The target was a bacterial nucleotidyltransferase, or possibly one domain of it.

Target sequence: MTQGLRRLGAPRPVAVCAGPGGVPATISRARVEAVREEWVVEDRWWTGEPVRRRYFELVLADGRDVVVFRELEERRWYEQRG

Starting nanobody, numbered sequentially along the chain: DVQLVESGGGLVNPGGSLRLSCAASGRTFSIRWMGWFRQAPGKEREFVVAISRRGRIEDAVSLEGRFTISRDNAKNTVYLQINSLRPEDTAVYYCASISRRRLISLSDESYYDYWGQGTLVTVSS

A model of the two together, with the target as the first chain:
Amino acid sequence: MTQGLRRLGAPRPVAVCAGPGGVPATISRARVEAVREEWVVEDRWWTGEPVRRRYFELVLADGRDVVVFRELEERRWYEQRG
Amino acid sequence: DVQLVESGGGLVNPGGSLRLSCAASGRTFSIRWMGWFRQAPGKEREFVVAISRRGRIEDAVSLEGRFTISRDNAKNTVYLQINSLRPEDTAVYYCASISRRRLISLSDESYYDYWGQGTLVTVSS
Repeated sequence: MTQGLRRLGAPRPVAVCAGPGGVPATISRARVEAVREEWVVEDRWWTGEPVRRRYFELVLADGRDVVVFRELEERRWYEQRG
Repeated sequence: DVQLVESGGGLVNPGGSLRLSCAASGRTFSIRWMGWFRQAPGKEREFVVAISRRGRIEDAVSLEGRFTISRDNAKNTVYLQINSLRPEDTAVYYCASISRRRLISLSDESYYDYWGQGTLVTVSS
């Protein structure tokens, strides 16, 4: 049974070391064991400030599943709190 | 091949709610994402929301959380719950799925491999 929090926690900055193609190799010193999914979100229709994010759903070597994204305009990485 | 069939469209009053369904058949095990687009009269088709096989949800920020996607794995069906309906929500709603591409943009319809026929939602003014 899950109680959804409607006001999601804001994404938090996270240190990512990316390998070839910009794919994460480590997240805060944890090695990435697998990439489950990768997708881009673009939302620019209704604002003057487009949002462009490249998301990765990752399995870390310590068994955690995490979602991180790179804000493409700012070139910064964030972990999405879920 | 994957076949998608939408249902649940109709006429509703402003402020009302509607639930759309999209039933998938065929090679459903290959589906990575299922999502909804809509096309209002005279406008380009636009992204609404998508859900991944593992339950990850991405929605269009402009829709203010009024659109909720869910899935029933036993029926290979996704649902779009539309709340607080407004006349601007009048559109043909399309179900679409992604099976093939590794890097994808969820809001770009060109990445979606399979499409349903659409279901019309009309919100009276």

All structures and binding outcomes described here were computed, and none was measured.

## Mutant 1: R54Q

R54Q removed a positive charge from CDR2 of the starting nanobody, which had no reliable placement on the target and hence no assignable contacts. The mutant was less likely to bind, by the model, and was discarded. It too lacked a defined pose, leaving the cause unclear.

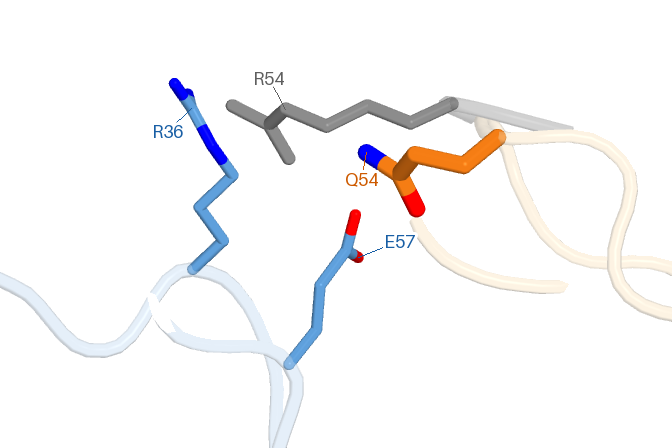
R54Q is shown near target R36 and E57, with the old side chain in gray, the new one in orange and target residues in blue. In every panel, a dashed line is a polar contact in that particular model; the discussion ignores those that don't recur across predictions.

## Mutant 2: R32G/E58D

R32G removed a CDR1 side chain and E58D shortened a CDR2 acid, neither with known contacts. The model again rated binding less likely than for the start. No dependable complex emerged to explain why.

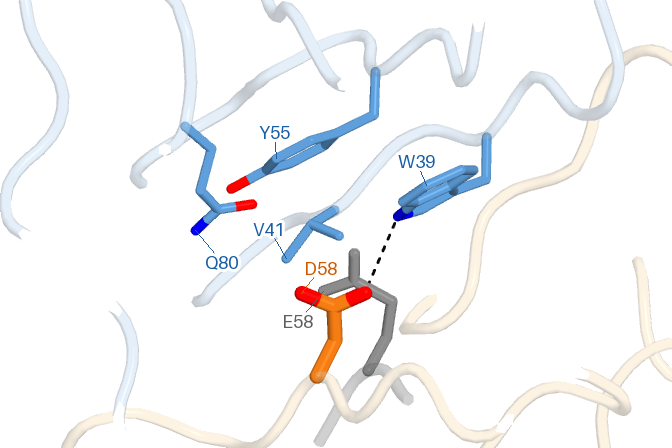
E58D is shown with target W39, V41, Y55 and Q80.

## Mutant 3: L103I/S107L

L103I/S107L altered two CDR3 residues, also without established partners, making the loop more hydrophobic. Predicted affinity was lower, and the starting design was retained. The binder's position remained uncertain.

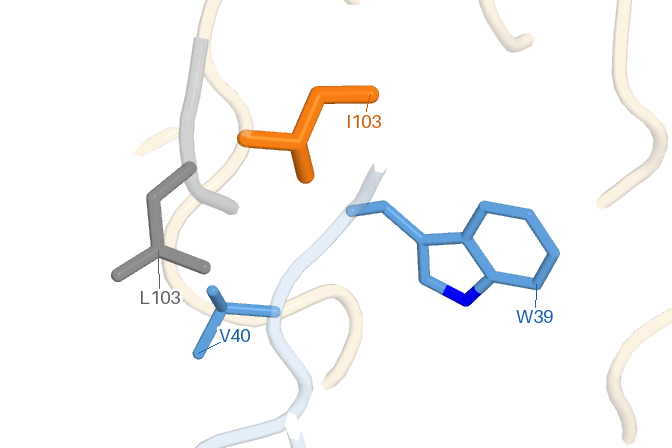
L103I is shown with target W39 and V40, the old binder overlaid on the new pose.

## Mutant 4: E58T

E58T replaced the CDR2 glutamate, still without assigned contacts, with a smaller, neutral residue. The mutant was far more likely to bind, by the model, and became the best design so far. In a now well-defined complex, T58 hydrogen-bonded to target W39 and lay against target V41 and Y55. This largely nonpolar patch probably accommodated threonine better than a carboxylate, which is costly to strip of water.

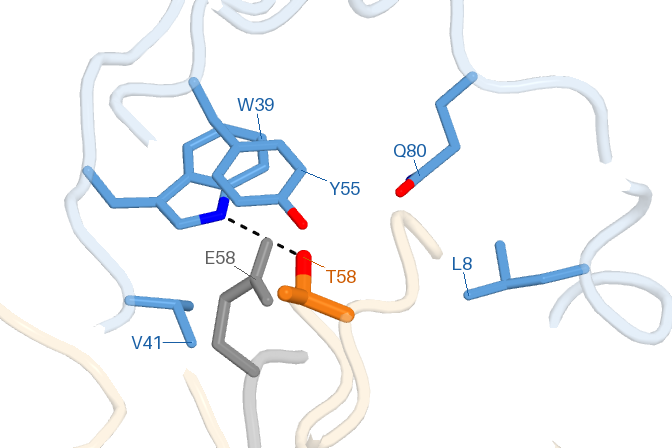
E58T is shown with target L8, W39, V41, Y55 and Q80.

## Mutant 5: L103R/S107R

L103R/S107R placed two arginines in CDR3. L103 had rested against target E38, while S107 had touched target V41 and E42 and hydrogen-bonded to the E42 backbone. The pair was predicted to weaken binding greatly and was rejected.

R107 kept that hydrogen bond, reached target W45 and formed a salt bridge with target D43. R103 paired with target E38 but also approached target R54, a like charge. The pose shifted, and binder W33 and R54 lost their bonds to target E37. Those losses and the repulsion may have outweighed the new salt bridges.

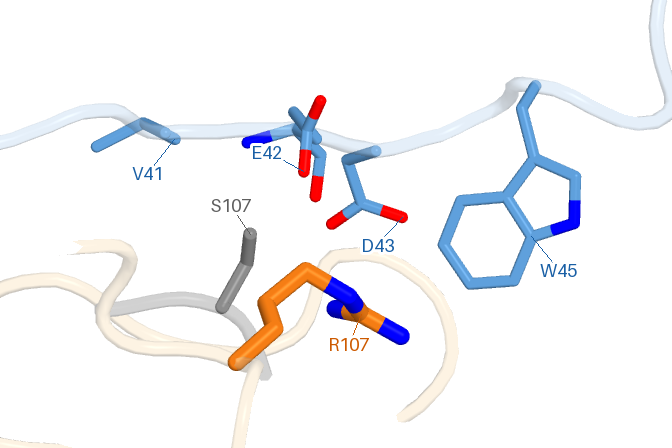
S107R is shown with target V41, E42, D43 and W45.

## Mutant 6: I57G/S107R

I57G/S107R combined the same arginine at 107 with removal of a CDR2 side chain. I57 had contacted target L8, with a backbone hydrogen bond to target Q80. This mutant was expected to be a much stronger binder, and both mutations were carried forward.

R107 again engaged target E42, D43 and W45, while G57 only grazed target L5. The binder repositioned, giving up the bond from its T58 to target W39 but gaining the target's N-terminal loop: binder I51 met L5, and the backbones of binder R53 and R54 bonded to Q3 and R6. Glycine may have allowed this fit, although the two mutations' contributions could not be separated.

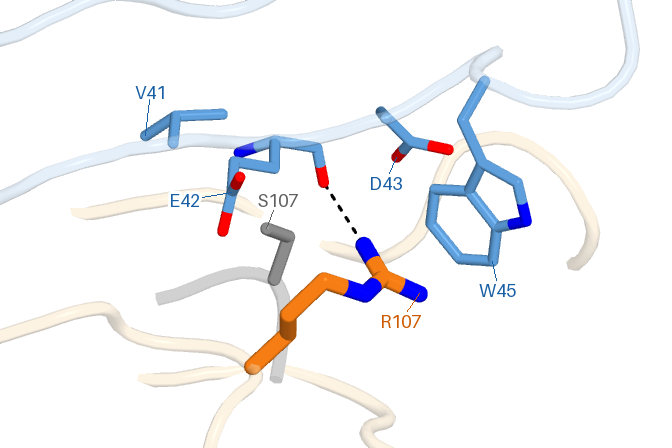
S107R is shown beside target V41, E42, D43 and W45.

## Mutant 7: R56K/L106I

R56K/L106I made two conservative substitutions. R56 had lain against target R6, W39, E57 and V67, forming a salt bridge with E57 despite the nearby charge of R6. L106 had contacted target W39 and shared a backbone hydrogen bond with target V40. Predicted affinity was far lower, and neither mutation was kept. The defined pose disappeared, suggesting that shape mattered at one or both sites, beyond charge or hydrophobicity.

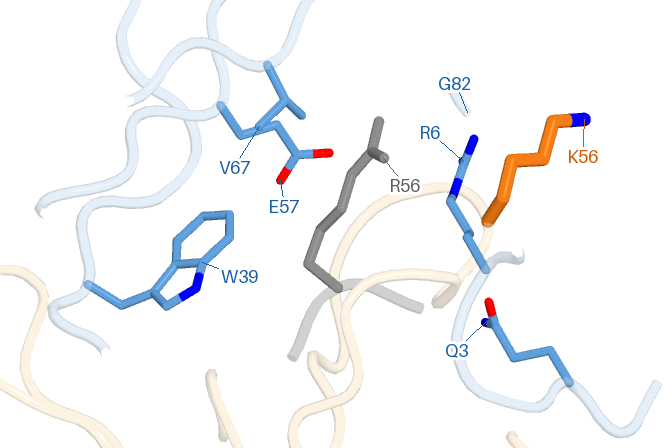
R56K is shown with target R6, W39, E57 and V67, the mutant overlaid on the earlier pose.

## Mutant 8: R32N/I104V

R32N/I104V neutralized a salt-bridge partner of target E37 and trimmed an isoleucine that touched target W39 and bonded, backbone to backbone, with target V40. The model found binding much less likely, and the mutant was dropped. It could not be placed reliably. Loss of the charge pair, thinner cover of the tryptophan, or both may have been responsible.

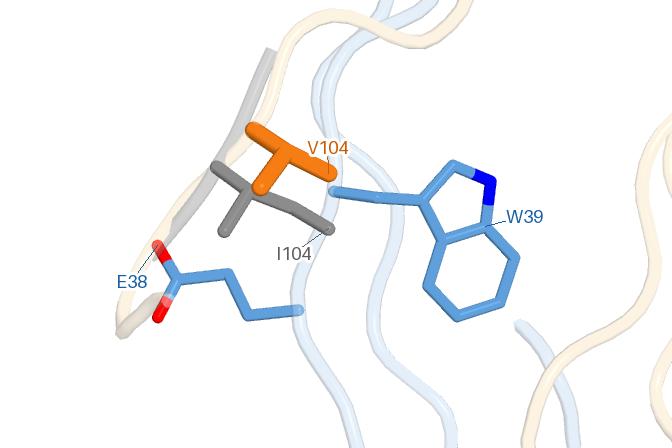
I104V is shown with target E38 and W39.

## Mutant 9: T58A/S105V

T58A/S105V removed two hydroxyl groups. T58 had been touching target V41, and S105 had hydrogen-bonded to target E42. The mutations were expected to enhance affinity, making this the best design so far.

A58 preserved the contact with target V41, and V105 settled against target V40 and E42. Binder R107 moved its salt bridge from target D43 to E42 and lost its backbone bond there. Added nonpolar contact at 105 was a plausible source of the gain, though neither mutation was tested alone.

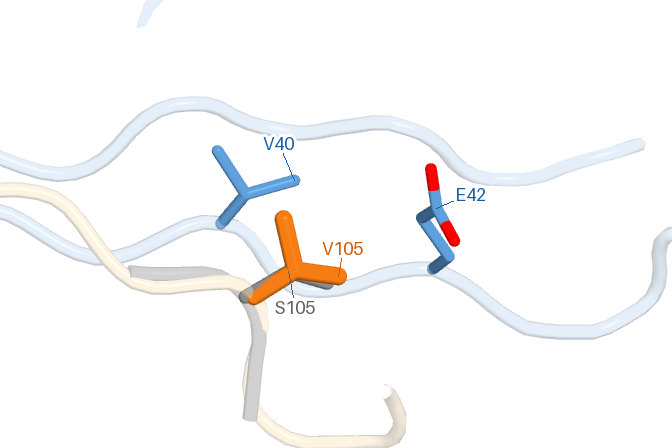
S105V is shown with target V40 and E42.

## Mutant 10: R56F/A58V

R56F/A58V replaced the arginine paired with target E57 and enlarged the alanine beside target V41. A much weaker binder was predicted, so the pair was set aside. V58 still touched target V41, and F56 met target L8, W39, Y55, V67 and Q80. However, the salt bridge was gone, as were binder contacts with target Q3 and E37. The extra hydrophobic surface apparently did not compensate.

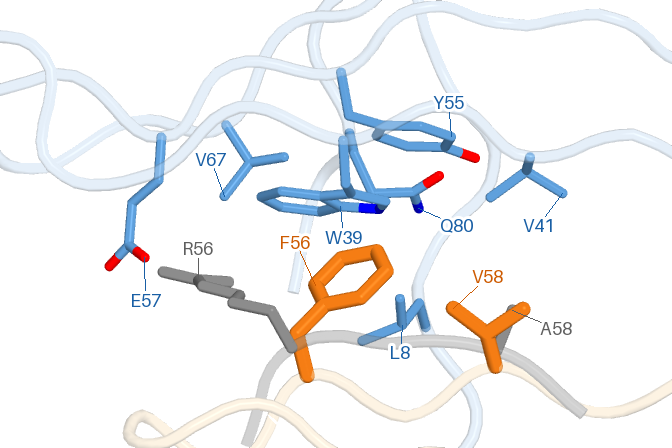
R56F/A58V is shown with target L8, W39, V41, Y55, E57, V67 and Q80.

## Mutant 11: I104D/L106M

I104D/L106M changed both CDR3 residues that covered target W39 and bonded to the target V40 backbone. The mutant was far less likely to bind, by the model, and was rejected. No credible pose remained. Aspartate was probably ill suited to an aromatic surface near target E38, although the methionine may also have contributed.

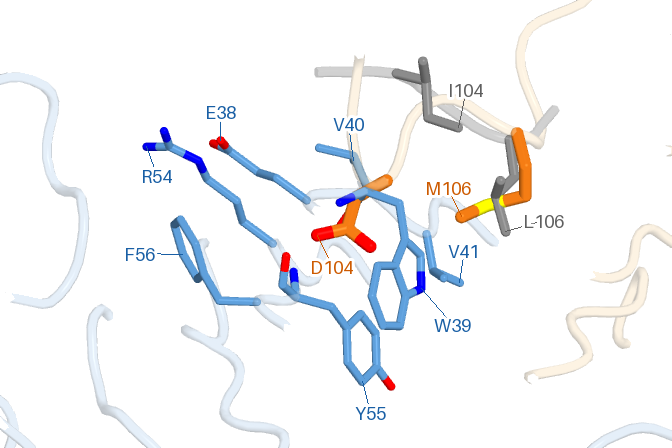
I104D/L106M is shown with target E38, W39, V40 and V41, the mutant overlaid on the earlier pose.

## Mutant 12: G57S/R107G

G57S/R107G added a side chain where glycine had brushed target L5 and W39, and removed the arginine that touched target W45 and paired with target E42. This was predicted to weaken binding sharply and was not retained. Neither new residue held a steady contact, and the shifted binder lost interactions with target Q3, G4 and L5. Both CDR2 and CDR3 therefore seemed to have been loosened.

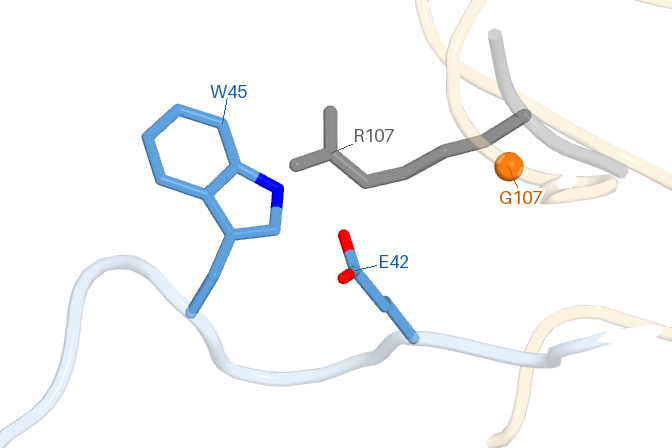
R107G is shown with target E42 and W45.

## Mutant 13: I51M/G57R

I51M/G57R lengthened two CDR2 residues, the isoleucine against target G4 and L5 and the glycine near target L5 and W39. Predicted affinity fell steeply, and the mutant was discarded. Neither side chain found a stable partner, the pose moved, and the backbones of binder R53 and G55 released target Q3. The longer residues may have prevented a close approach to the target's N-terminal loop.

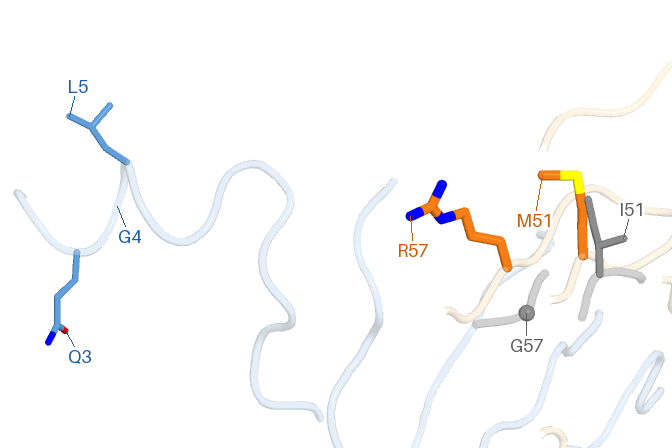
I51M/G57R is shown with target Q3, G4 and L5.

## Mutant 14: R107T

R107T changed only the arginine that engaged target E42 and W45. It was expected to reduce affinity, so arginine stayed. T107 hydrogen-bonded to the target E42 backbone but neither formed the salt bridge nor reached W45. Although other contacts also rearranged, this single mutation suggested that length and positive charge were useful here.

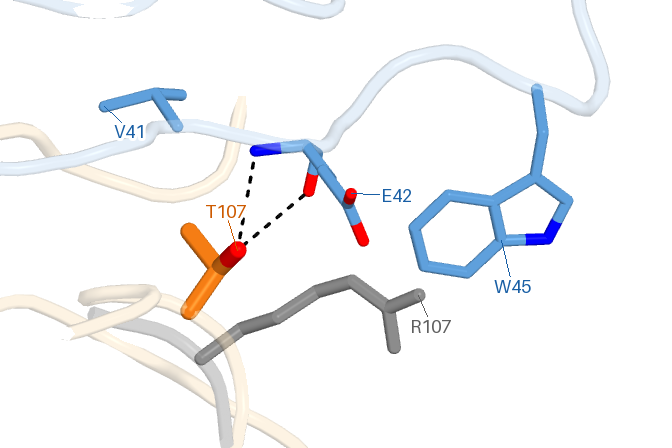
R107T is shown with target V41, E42 and W45.

## Mutant 15: G57V

G57V introduced a branched side chain at the glycine that skimmed target L5 and W39. The mutant was expected to be a far weaker binder and was dropped. V57 made no lasting contact, while binder W33, I51 and R53 lost interactions with target E37, L5 and Q3, respectively. Glycine thus appeared to matter for the loop shape or clearance it permitted, consistent with the serine and arginine mutants.

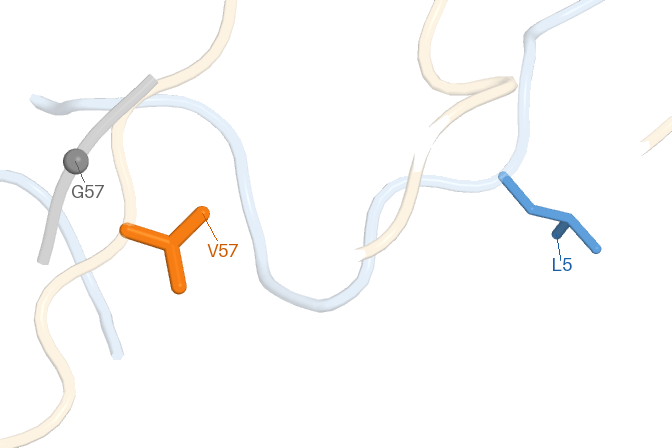
G57V is shown with target L5.

## Mutant 16: I51F/R107D

I51F/R107D put an aromatic ring in place of the isoleucine on target G4 and L5, and reversed the charge that paired with target E42. Predicted affinity was much lower, and both mutations were rejected. F51 touched only target L5, and binder backbone bonds to target Q3 were lost. D107 bonded to the backbones of target E42 and D43, but the salt bridge vanished and binder D108 approached E42. Crowding in CDR2 and repulsion in CDR3 were both plausible causes.

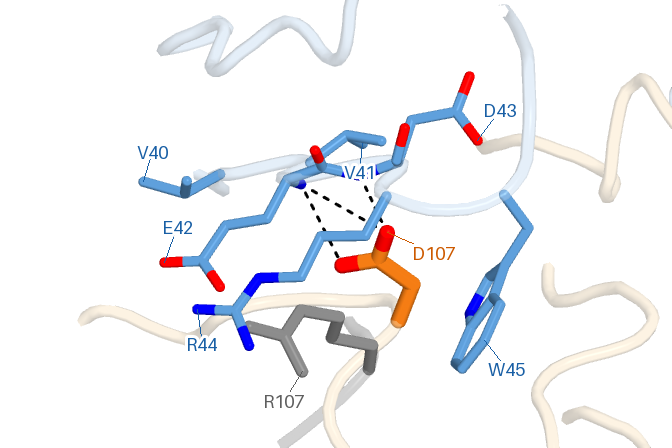
R107D is shown with target V41, E42, D43 and W45.

## Mutant 17: I51W/A58V

I51W/A58V enlarged the residue on target G4 and L5 and the one beside target V41. The model judged binding far less likely, and the mutant was abandoned. V58 retained its contact, but W51 had no consistent partner, and binder backbone bonds to target Q3 and R6 disappeared. Tryptophan was probably too bulky, though a cost from valine could not be excluded.

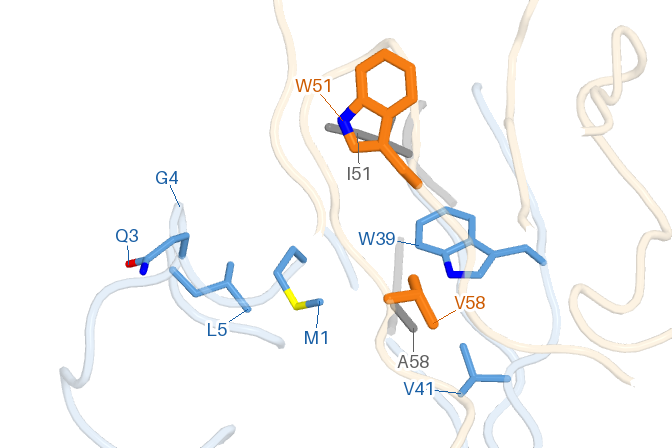
I51W/A58V is shown with target Q3, G4, L5, W39 and V41.

## Mutant 18: V105D/R107S

V105D/R107S acidified the residue lying on target V40 and E42 and restored serine at the salt-bridging position 107. The pair was expected to reduce affinity greatly and was not kept. D105 occupied the same site, now with its charge close to target E42, while S107 touched E42 and bonded to its backbone. Attraction had probably given way to repulsion, and several CDR2 contacts with the target's N-terminal loop were also lost.

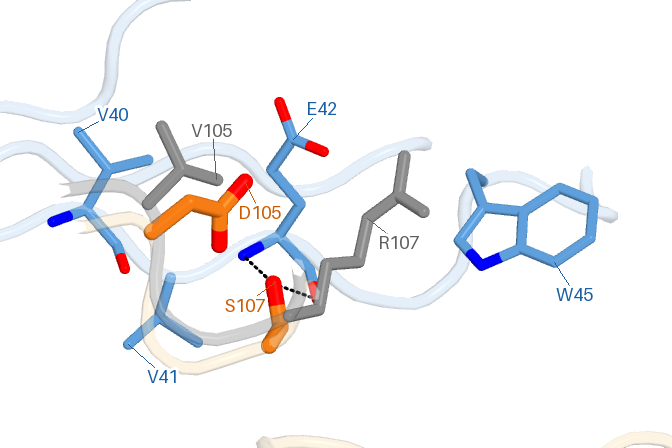
V105D/R107S is shown with target V40, V41, E42 and W45.

## Mutant 19: R56F/R107T

R56F/R107T removed the arginines paired with target E57 and E42. Binding was predicted to weaken substantially, and the best design so far stood. F56 kept the arginine's neighbors and added target L8, while T107 bonded to the target E42 backbone, but neither could form a salt bridge. Because the decline exceeded that of R107T alone, the charge at 56 probably mattered as well.

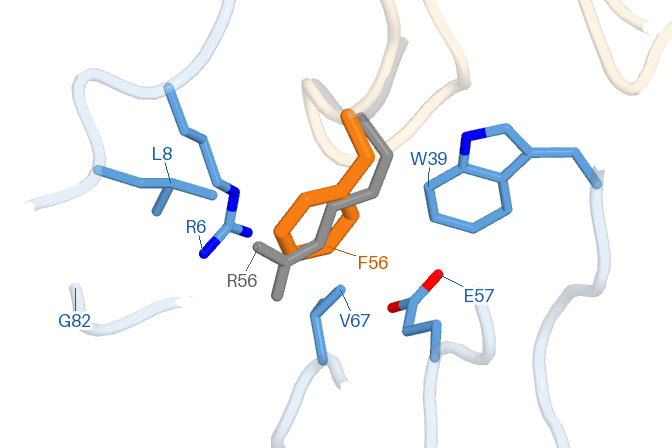
R56F is shown with target R6, L8, W39, E57 and V67.

## The final design and the target's preferences

The best design overall was mutant 9, carrying I57G/E58A/S105V/S107R relative to the start. It had a confidently modelled interface and far higher predicted affinity than the starting nanobody.

Final sequence: DVQLVESGGGLVNPGGSLRLSCAASGRTFSIRWMGWFRQAPGKEREFVVAISRRGRGADAVSLEGRFTISRDNAKNTVYLQINSLRPEDTAVYYCASISRRRLIVLRDESYYDYWGQGTLVTVSS

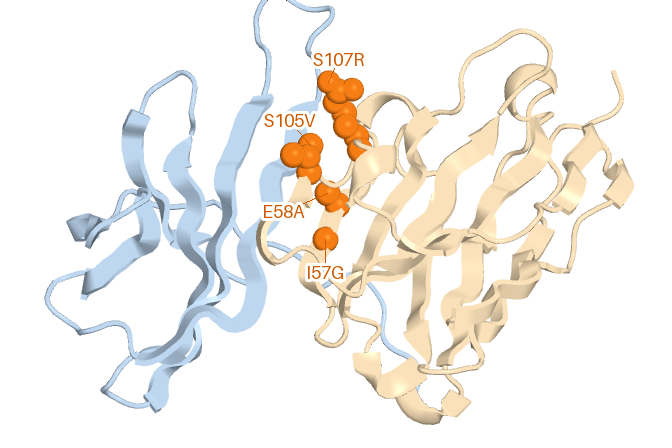
The final complex is shown with the target in pale blue, the binder in pale orange and the side chains that differ from the start as orange spheres.

The predictions favored a nonpolar center bordered by positive charges. Binder I104 and L106 covered target W39 and paired with the target V40 backbone, with V105 alongside and a small, neutral residue at 58 against target V41. Around them, binder R32 and R54 paired with target E37, R54 and R56 with target E57, and R107 with target E42, while binder W33 contacted both E37 and W39. CDR2 held the target's N-terminal loop through backbone hydrogen bonds and I51, an arrangement that appeared to need glycine at 57.

The predictions disfavored larger residues at binder position 57, glutamate at 58 and threonine in place of R107. With less certainty, because these mutations came in pairs, they also argued against acids at 104, 105 and 107, longer or aromatic residues at 51, replacement of R32 or R56, reshaping of I104 or L106, and arginine at 103, where the target's own R54 lay close.